Q: The target is the bacterial molybdopterin synthase sulfur carrier subunit: MVKVKIPHFLRSKGEQEIELEATDIRELIEKLEERIHGVKSIIYDEKGDLNPFINIFVNDEDIRFLEGLDTKLKDGDKILIMPAIAGGDEN

The starting antibody Fv, numbered sequentially along each chain, is: VH: DVQLQESGPSLVKPSQTLSLTCSVTGDSVSKKRWSWIRKFPGNRLEYMGFVDQVGKQLYNPSLKSRISITRDTSKNQYYLDLNSVTTEDTATYYCANESFVYWGQGTLVTVSA VL: DIVLTQSPATLSVTPGNSVSLSCRASQSVYGFYHWYQQKSHESPRLLIKYADELVSGIPSRFSGSGSGTDFTLSINSVETEDFGMYFCQQVGSNGVTFGGGTKLEIK

The two are predicted to dock like this:
């Protein structure tokens, strides 16, 4: 189980944090889409790559410093998804 | 608190390269995205691009062949180079942090013969 | 290619009255919409993020609303310090775009 902090721009259901089972970031995003419709269209660009204006962190580490979308996840991992520029401070 | 300060020439001749520095205090250039924005006479704002946490860039397509944004993490600075300027590049240039909460004061660069 | 059209270009108001500033996007895309204030000889100041979220430290007389292609900045009971330029901004996978601005001036 990993814990995903949902930024306000993805809160169509009003959930701020959810728990999911996922083994990597790609699977995490698939499961997020099942809970929050439209999340993939924000996180991915038209080519299916990570939107350059979105940051994803695993335990406070930007996945760009890890294995990107293929970054492996473990039980207890904390995931943060947030805009990469503009929009003020997180939270 | 984060502070940003632009520096560089206020006058550049046509066909030359406009080069500006943004000095950052209160945060690390190496850990975040850093942007350049300009404001033309007549109050139009244009996003120019960023350099990211791994040193990669994203540029406005209208500037792509002329723009370079780089950084020096040891000096905690990042830079704008705009090649082959014309009078249409006369603008106030701003640096800004990734949240766009903190901006430099802006520096007016005039392109004139 | 997103174009943000702000209207009116100039809005004259007597302090104490309320106003609304419009920003319309040329197409509806997923993205982030923000509002900035810029006074003479100052850098832009972020007021509203994500169309409707007030930035910490910004007076509560400012508010934002809208979705899709139509966005509004409202100022309840305008104060003399509020006069200046207002810009909307879109950020998305297709890039970053600013609106042309609305000048708020004293009537």
């Amino acid at each position: 189980m990993v814990k995903v902090k949902i930024p306000h721009f993805l809160r169509s259901k009003g959930e701020q944090e959810i728990e999911l089972e996922a083994t990597d970031i790609r699977e995490l995003i698939e499961k997020l889409e099942e809970r929050i419709h439209g999340v993939k269209s924000i996180i991915y660009d038209e080519k299916g790559d990570l939107n350059p204006f979105i940051n994803i962190f695993v335990n406070d580490e930007d996945i760009r410093f890890l294995e990107g979308l293929d970054t492996k996840l473990k039980d207890g991992d904390k995931i943060l998804i947030m805009p990469a520029i503009a929009g003020g401070d997180e939270n | 608190d984060v502070q940003l300060q632009e520096s560089g020439p206020s006058l550049v001749k046509p066909s030359q390269t406009l080069s500006l520095t943004c000095s950052v205090t209160g945060d690390s250039v190496s850990k975040k995205r850093w942007s350049w924005i300009r404001k033309f006479p007549g109050n139009r704002l244009e996003y120019m691009g960023f350099v990211d946490q791994v040193g990669k860039q994203l540029y406005n397509p209208s500037l792509k062949s002329r723009i370079s944004i780089t950084r020096d993490t040891s000096k905690n600075q990042y830079y704008l180079d705009l090649n082959s300027v014309t009078t249409e590049d006369t603008a106030t240039y701003y640096c800004a942090n990734e949240s766009f909460v903190y901006w430099g004061q802006g520096t007016l660069v005039t392109v004139s013969a | 290619d997103i174009v943000l059209t702000q209207s009116p270009a100039t809005l004259s108001v007597t302090p104490g009255n309320s106003v609304s500033l419009s920003c319309r996007a040329s197409q509806s895309v997923y993205g982030f919409y923000h509002w900035y204030q810029q006074k003479s000889h100052e850098s832009p100041r972020l007021l509203i993020k994500y169309a409707d979220e007030l930035v910490s430290g910004i007076p509560s007389r400012f508010s934002g609303s809208g979705s899709g292609t139509d966005f509004t900045l409202s100022i309840n009971s305008v104060e003399t310090e509020d006069f200046g330029m207002y810009f909307c901004q879109q950020v998305g996978s297709n890039g970053v775009t600013f609106g042309g601005g609305t000048k708020l001036e004293i009537k």

A: Every structure and binding effect here is computed, not measured.

Q: What does alanine in place of VL Tyr50 do?

A: The mutant is predicted to bind worse. This CDR-L2 tyrosine lies against the target's His8, Phe9 and Pro83. Alanine makes no lasting contact, probably because a methyl group cannot fill the ring's space. The starting design remains the template, the best so far.

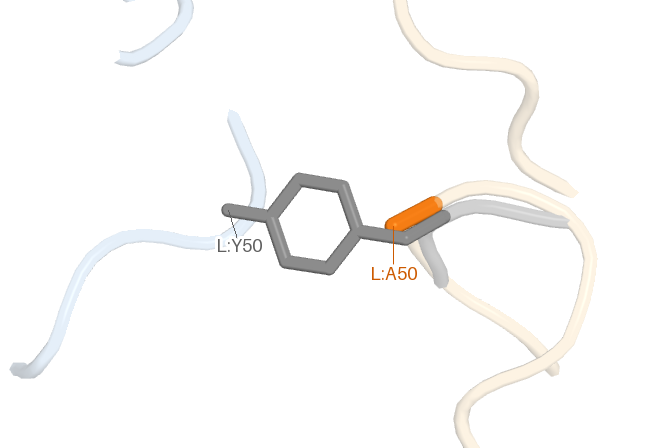
Alanine in place of VL Tyr50, overlaid on the new pose, with the old side chain gray, the new one orange and no target residues (otherwise blue) near enough to draw. Here and below, any dashes link polar atoms that lie close in one sampled model; the discussion ignores those that don't recur across predictions.

Q: And threonine in place of VL Val91?

A: It ranks about level, so valine stays. In CDR-L3, valine touches the target's Phe53 and Ile85, while the similarly shaped but polar threonine keeps only Ile85. A new hydrogen bond from VL Tyr30 to target Ser41 may compensate.

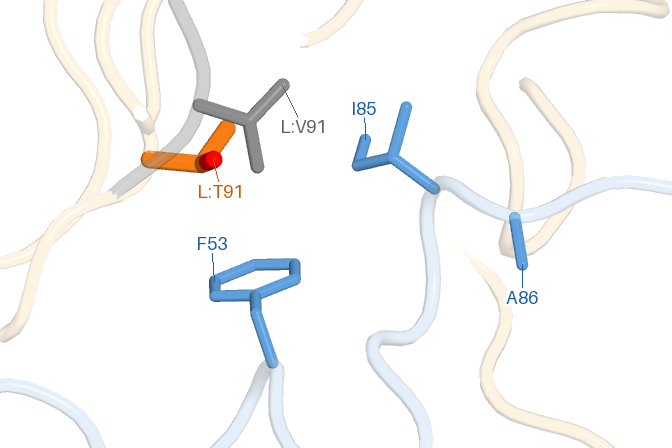
Threonine in place of VL Val91, with target Phe53, Ile85 and Ala86.

Q: How does arginine in place of VH Phe100 fare?

A: It is expected to be a much weaker binder. The CDR-H3 phenylalanine rests on the target's Ile85 and Ala86, a nonpolar surface that plausibly resists a charge. The mutant cannot be placed reliably, so its contacts are unknown.

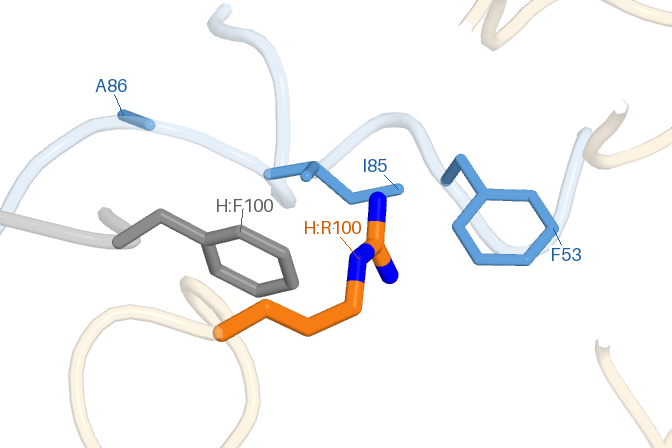
Arginine in place of VH Phe100, with target Phe53, Ile85 and Ala86.

Q: What about lysine in place of VL Val91?

A: This is computed to be highly unfavorable, and the model settles on no trustworthy arrangement. A long, charged side chain presumably fits poorly where valine meets the target's Phe53 and Ile85.

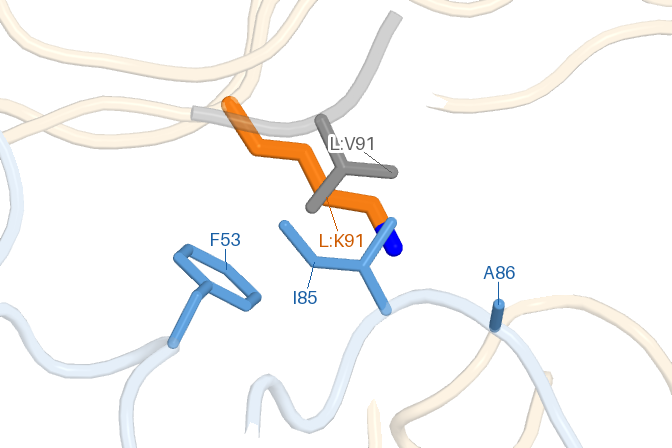
Lysine in place of VL Val91, with target Phe53, Ile85 and Ala86.

Q: And valine in place of VH Phe100?

A: Predicted binding is essentially unchanged, and the template stands. Valine gives up target Ala86 and only grazes Ile85. Set beside arginine, this suggests that nonpolar character matters more here than an aromatic ring.

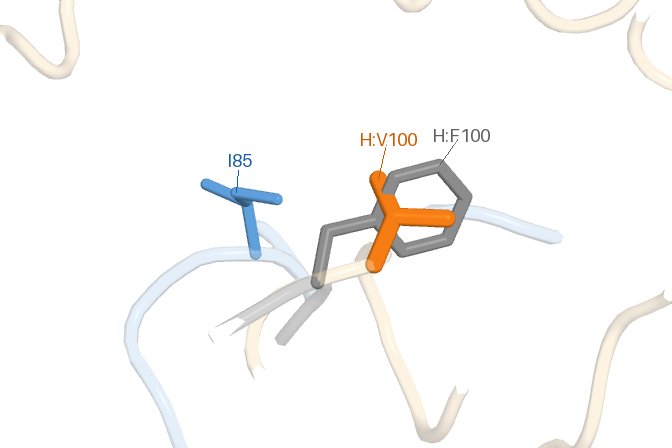
Valine in place of VH Phe100, overlaid on the new pose, with target Ile85.

Q: What comes of leucine in place of VL Gly92?

A: The mutant is predicted to bind better and becomes the template. Glycine in CDR-L3 just brushes target Phe53, and leucine adds only a light touch on Asn51. Elsewhere, VL Lys49 and VL Tyr50 gain contact with target Ile85, and VL Ser93 with Asn51, while VL Phe32 loses target Ile54. Leucine may act indirectly, by restricting the loop and shifting how the antibody sits.

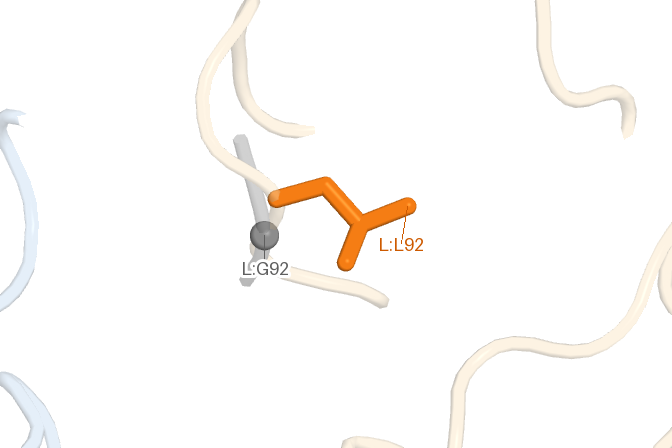
Leucine in place of VL Gly92, with no target residue near enough to draw.

Q: On this template, what does threonine in place of VL Val91 do?

A: It ranks lower. Threonine keeps valine's contact with target Phe53 and adds Ile85, but VH Arg33 and VH Gln53 lose their hydrogen bonds to target Asn55. The cost may lie in that more distant change.

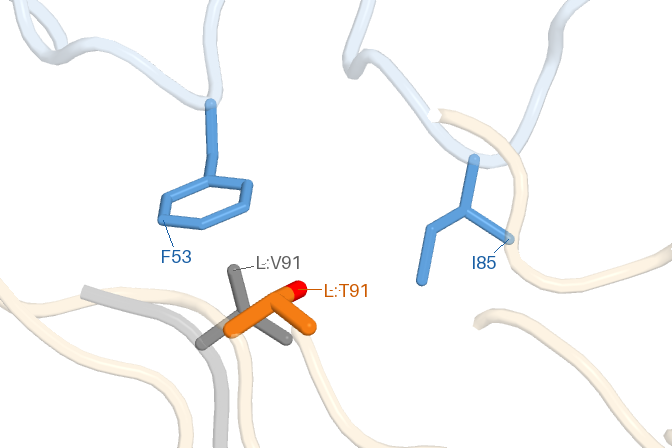
Threonine in place of VL Val91, with target Phe53 and Ile85.

Q: And serine in place of VL Asn94?

A: The computed effect is neutral, so asparagine stays. This CDR-L3 residue only skims target Glu46, and serine has no persistent partner, so there seems little to lose.

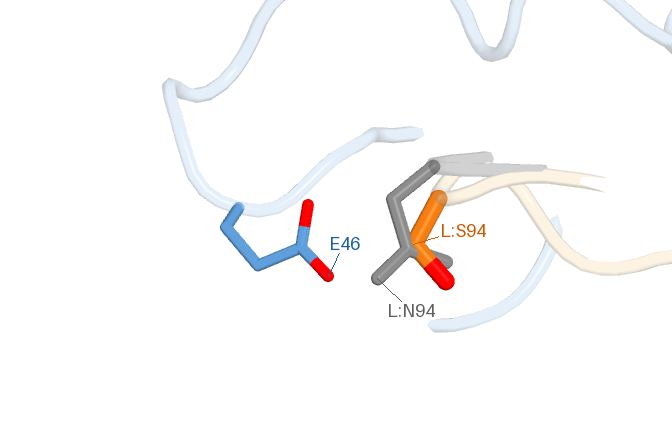
Serine in place of VL Asn94, with target Glu46.

Q: How about glutamine in place of VH Phe100?

A: A weaker binder is expected. Glutamine still reaches target Ile85, but VL Lys49 loses that residue, VL Val91 loses target Phe53, and VL Ser93 loses target Asp45. A polar amide probably suits this spot less than phenylalanine or valine does.

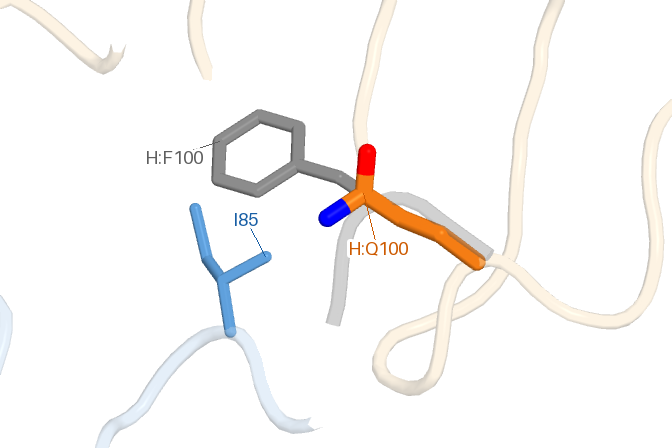
Glutamine in place of VH Phe100, with target Ile85.

Q: What happens with tryptophan in place of VL Phe32?

A: The ranking hardly moves, and phenylalanine is kept. In CDR-L1 it contacts the target's Phe9 and Ile42, whereas tryptophan retains only Phe9. The larger ring appears tolerated without adding anything.

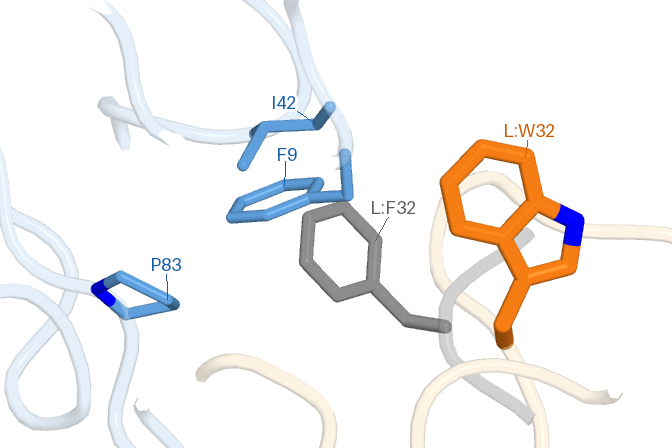
Tryptophan in place of VL Phe32, with target Phe9, Ile42 and Pro83.

Q: And tyrosine in place of VH Phe50?

A: That mutant is predicted to bind far worse. The CDR-H2 phenylalanine sits against the target's Pro52 and Phe53, and tyrosine keeps only Phe53. VH Leu58 also loses target Pro52, and VH Arg33 its hydrogen bond to target Asn55. The added hydroxyl may crowd a snug, nonpolar site and displace its neighbors.

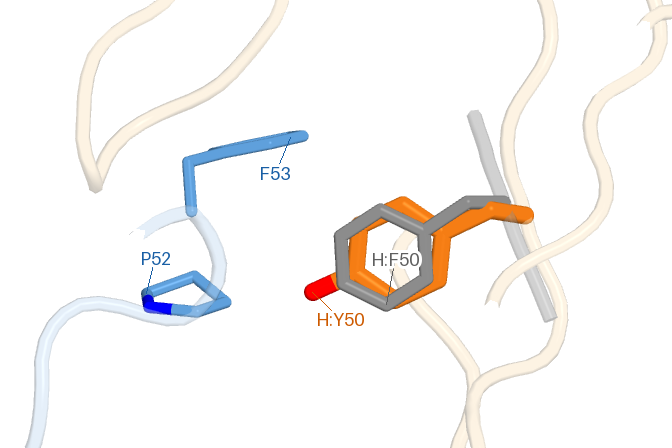
Tyrosine in place of VH Phe50, with target Pro52 and Phe53.

Q: What does asparagine in place of VL Ser93 do?

A: The substitution is computed to be unfavorable. Serine in CDR-L3 nestles against the target's Asp45 and Asn51, while asparagine ends up loosely beside Ser41 and Ile42. VH Gln53 also loses its hydrogen bond to target Asn55. The larger side chain may not fit where serine does.

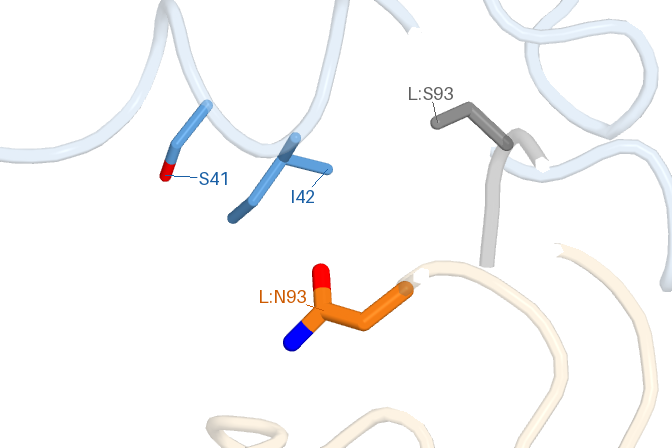
Asparagine in place of VL Ser93, overlaid on the new pose, with target Ser41 and Ile42.

Q: How does glutamate in place of VL Tyr50 fare?

A: It ranks below the template. Tyrosine here contacts the target's Pro83 and Ile85 and hydrogen-bonds to the Ile85 backbone. Glutamate loses these interactions, making only glancing contact with His8, Phe9 and Pro83. As with alanine, the missing ring is a likely cause.

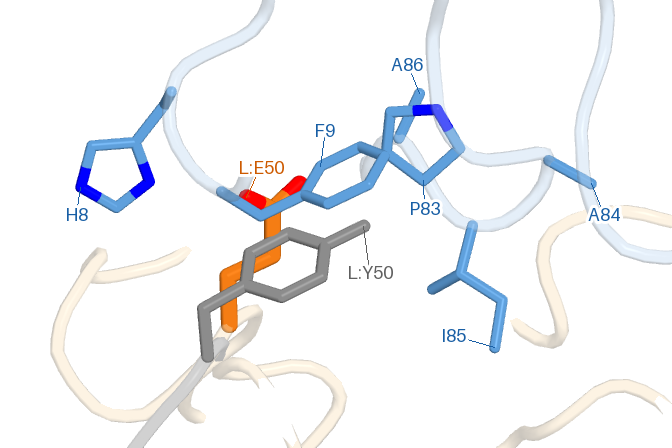
Glutamate in place of VL Tyr50, with target His8, Phe9, Pro83, Ala84, Ile85 and Ala86.

Q: And leucine in place of VH Arg33?

A: This is expected to be a stronger binder, and it becomes the template, carrying VL Leu92 along. The CDR-H1 arginine touches target Phe53 and hydrogen-bonds to Asn55 and the Pro52 backbone, but it sits near the target's like-charged Arg64. Leucine trades those bonds for nonpolar contact with Pro52 and Phe53. VH Gln53 now reaches target Arg64, though it loses a hydrogen bond to Asp62, and VH Glu98 reaches target Ala84. Relief of charge repulsion plausibly outweighs the lost bonds.

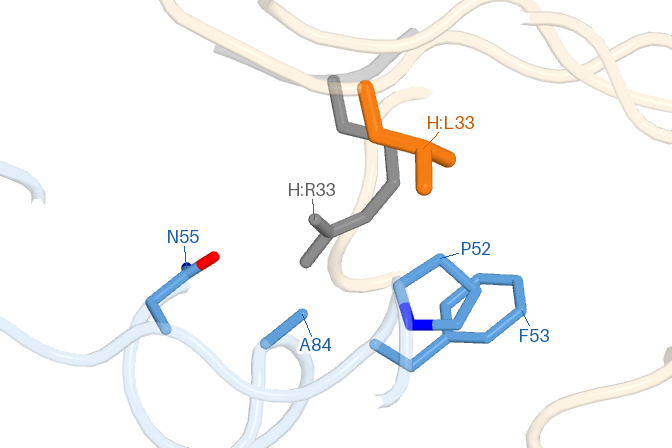
Leucine in place of VH Arg33, with target Pro52, Phe53, Asn55 and Ala84.

Q: What about isoleucine in place of VH Val54?

A: No real change is predicted, so valine stays. Both residues lean on target Arg64 from CDR-H2. Isoleucine also reaches Phe65, with no evident benefit.

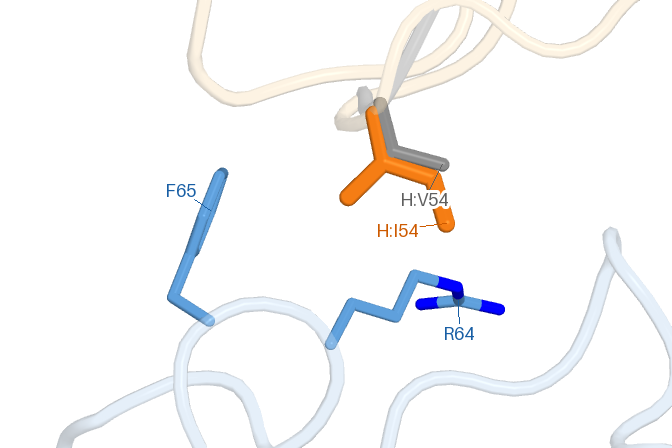
Isoleucine in place of VH Val54, with target Arg64 and Phe65.

Q: And asparagine in place of VH Asp52?

A: The mutant ranks far lower. This CDR-H2 aspartate has no stable target contact, and asparagine merely grazes target Arg64, so direct contacts do not explain the drop. VH Glu98 loses its hydrogen bond to target Asn55. The aspartate's charge may complement Arg64 from a distance or help hold the loop's shape.

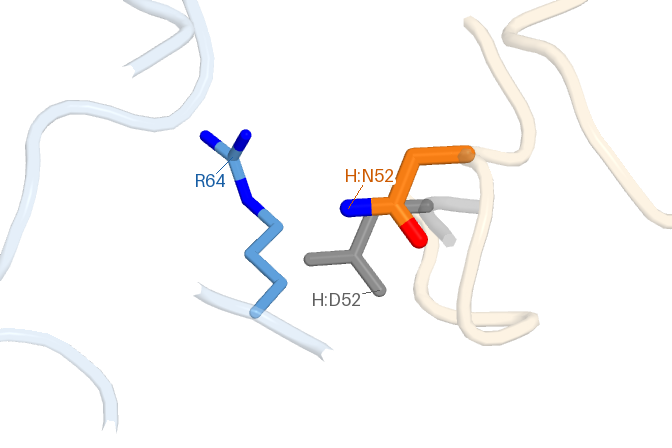
Asparagine in place of VH Asp52, with target Arg64.

Q: With both leucines present, what does threonine in place of VL Val91 do?

A: It is predicted to bind much worse. Threonine keeps target Ile85 but loses Phe53, while VH Leu33 loses target Pro52 and VH Glu98 its hydrogen bond to Asn55. The same substitution is neutral on the starting design, so its cost evidently depends on the surrounding interface.

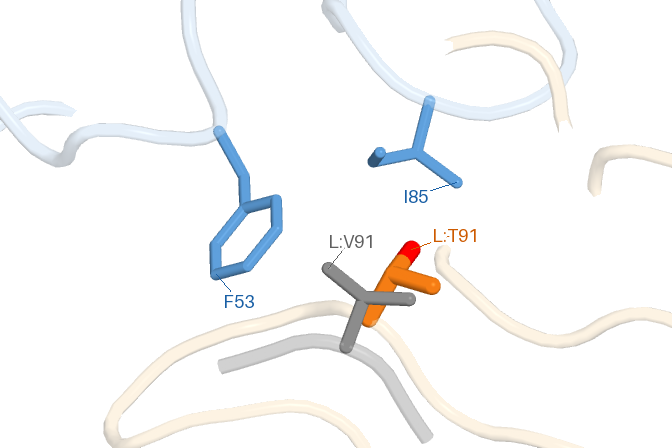
Threonine in place of VL Val91, with target Phe53 and Ile85.

Q: Which design is best overall?

A: The one with leucine in place of both VL Gly92 and VH Arg33. It ranks far above the start, with moderate confidence in its modelled interface. Its sequence is: VH: DVQLQESGPSLVKPSQTLSLTCSVTGDSVSKKLWSWIRKFPGNRLEYMGFVDQVGKQLYNPSLKSRISITRDTSKNQYYLDLNSVTTEDTATYYCANESFVYWGQGTLVTVSA VL: DIVLTQSPATLSVTPGNSVSLSCRASQSVYGFYHWYQQKSHESPRLLIKYADELVSGIPSRFSGSGSGTDFTLSINSVETEDFGMYFCQQVLSNGVTFGGGTKLEIK

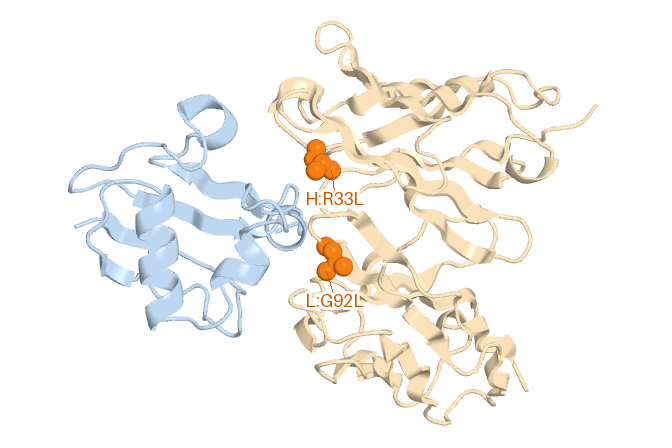
The whole final complex, with the target pale blue, the binder pale orange and the substituted side chains as orange spheres.

Q: What does this target want from a binder?

A: The predictions favor nonpolar cover for the target's Pro52, Phe53 and Ile85, supplied by VH Leu33, VH Phe50, VL Val91 and VH Phe100, where valine also serves. They favor tyrosine at VL 50 beside target Pro83, a small serine at VL 93, leucine over glycine at VL 92, and aspartate at VH 52. Around this core, VH Gln53 and VH Glu98 hydrogen-bond to target Asn55, VL Glu53 hydrogen-bonds to target His8, and VL Lys49 forms a salt bridge with target Asp89, though none of these binder residues is varied.

The predictions disfavor charged or polar side chains at VH 100 and VL 91, a hydroxyl on VH Phe50, and a positive charge at VH 33 near target Arg64. Extra bulk at VL 32 or VH 54 brings no computed gain.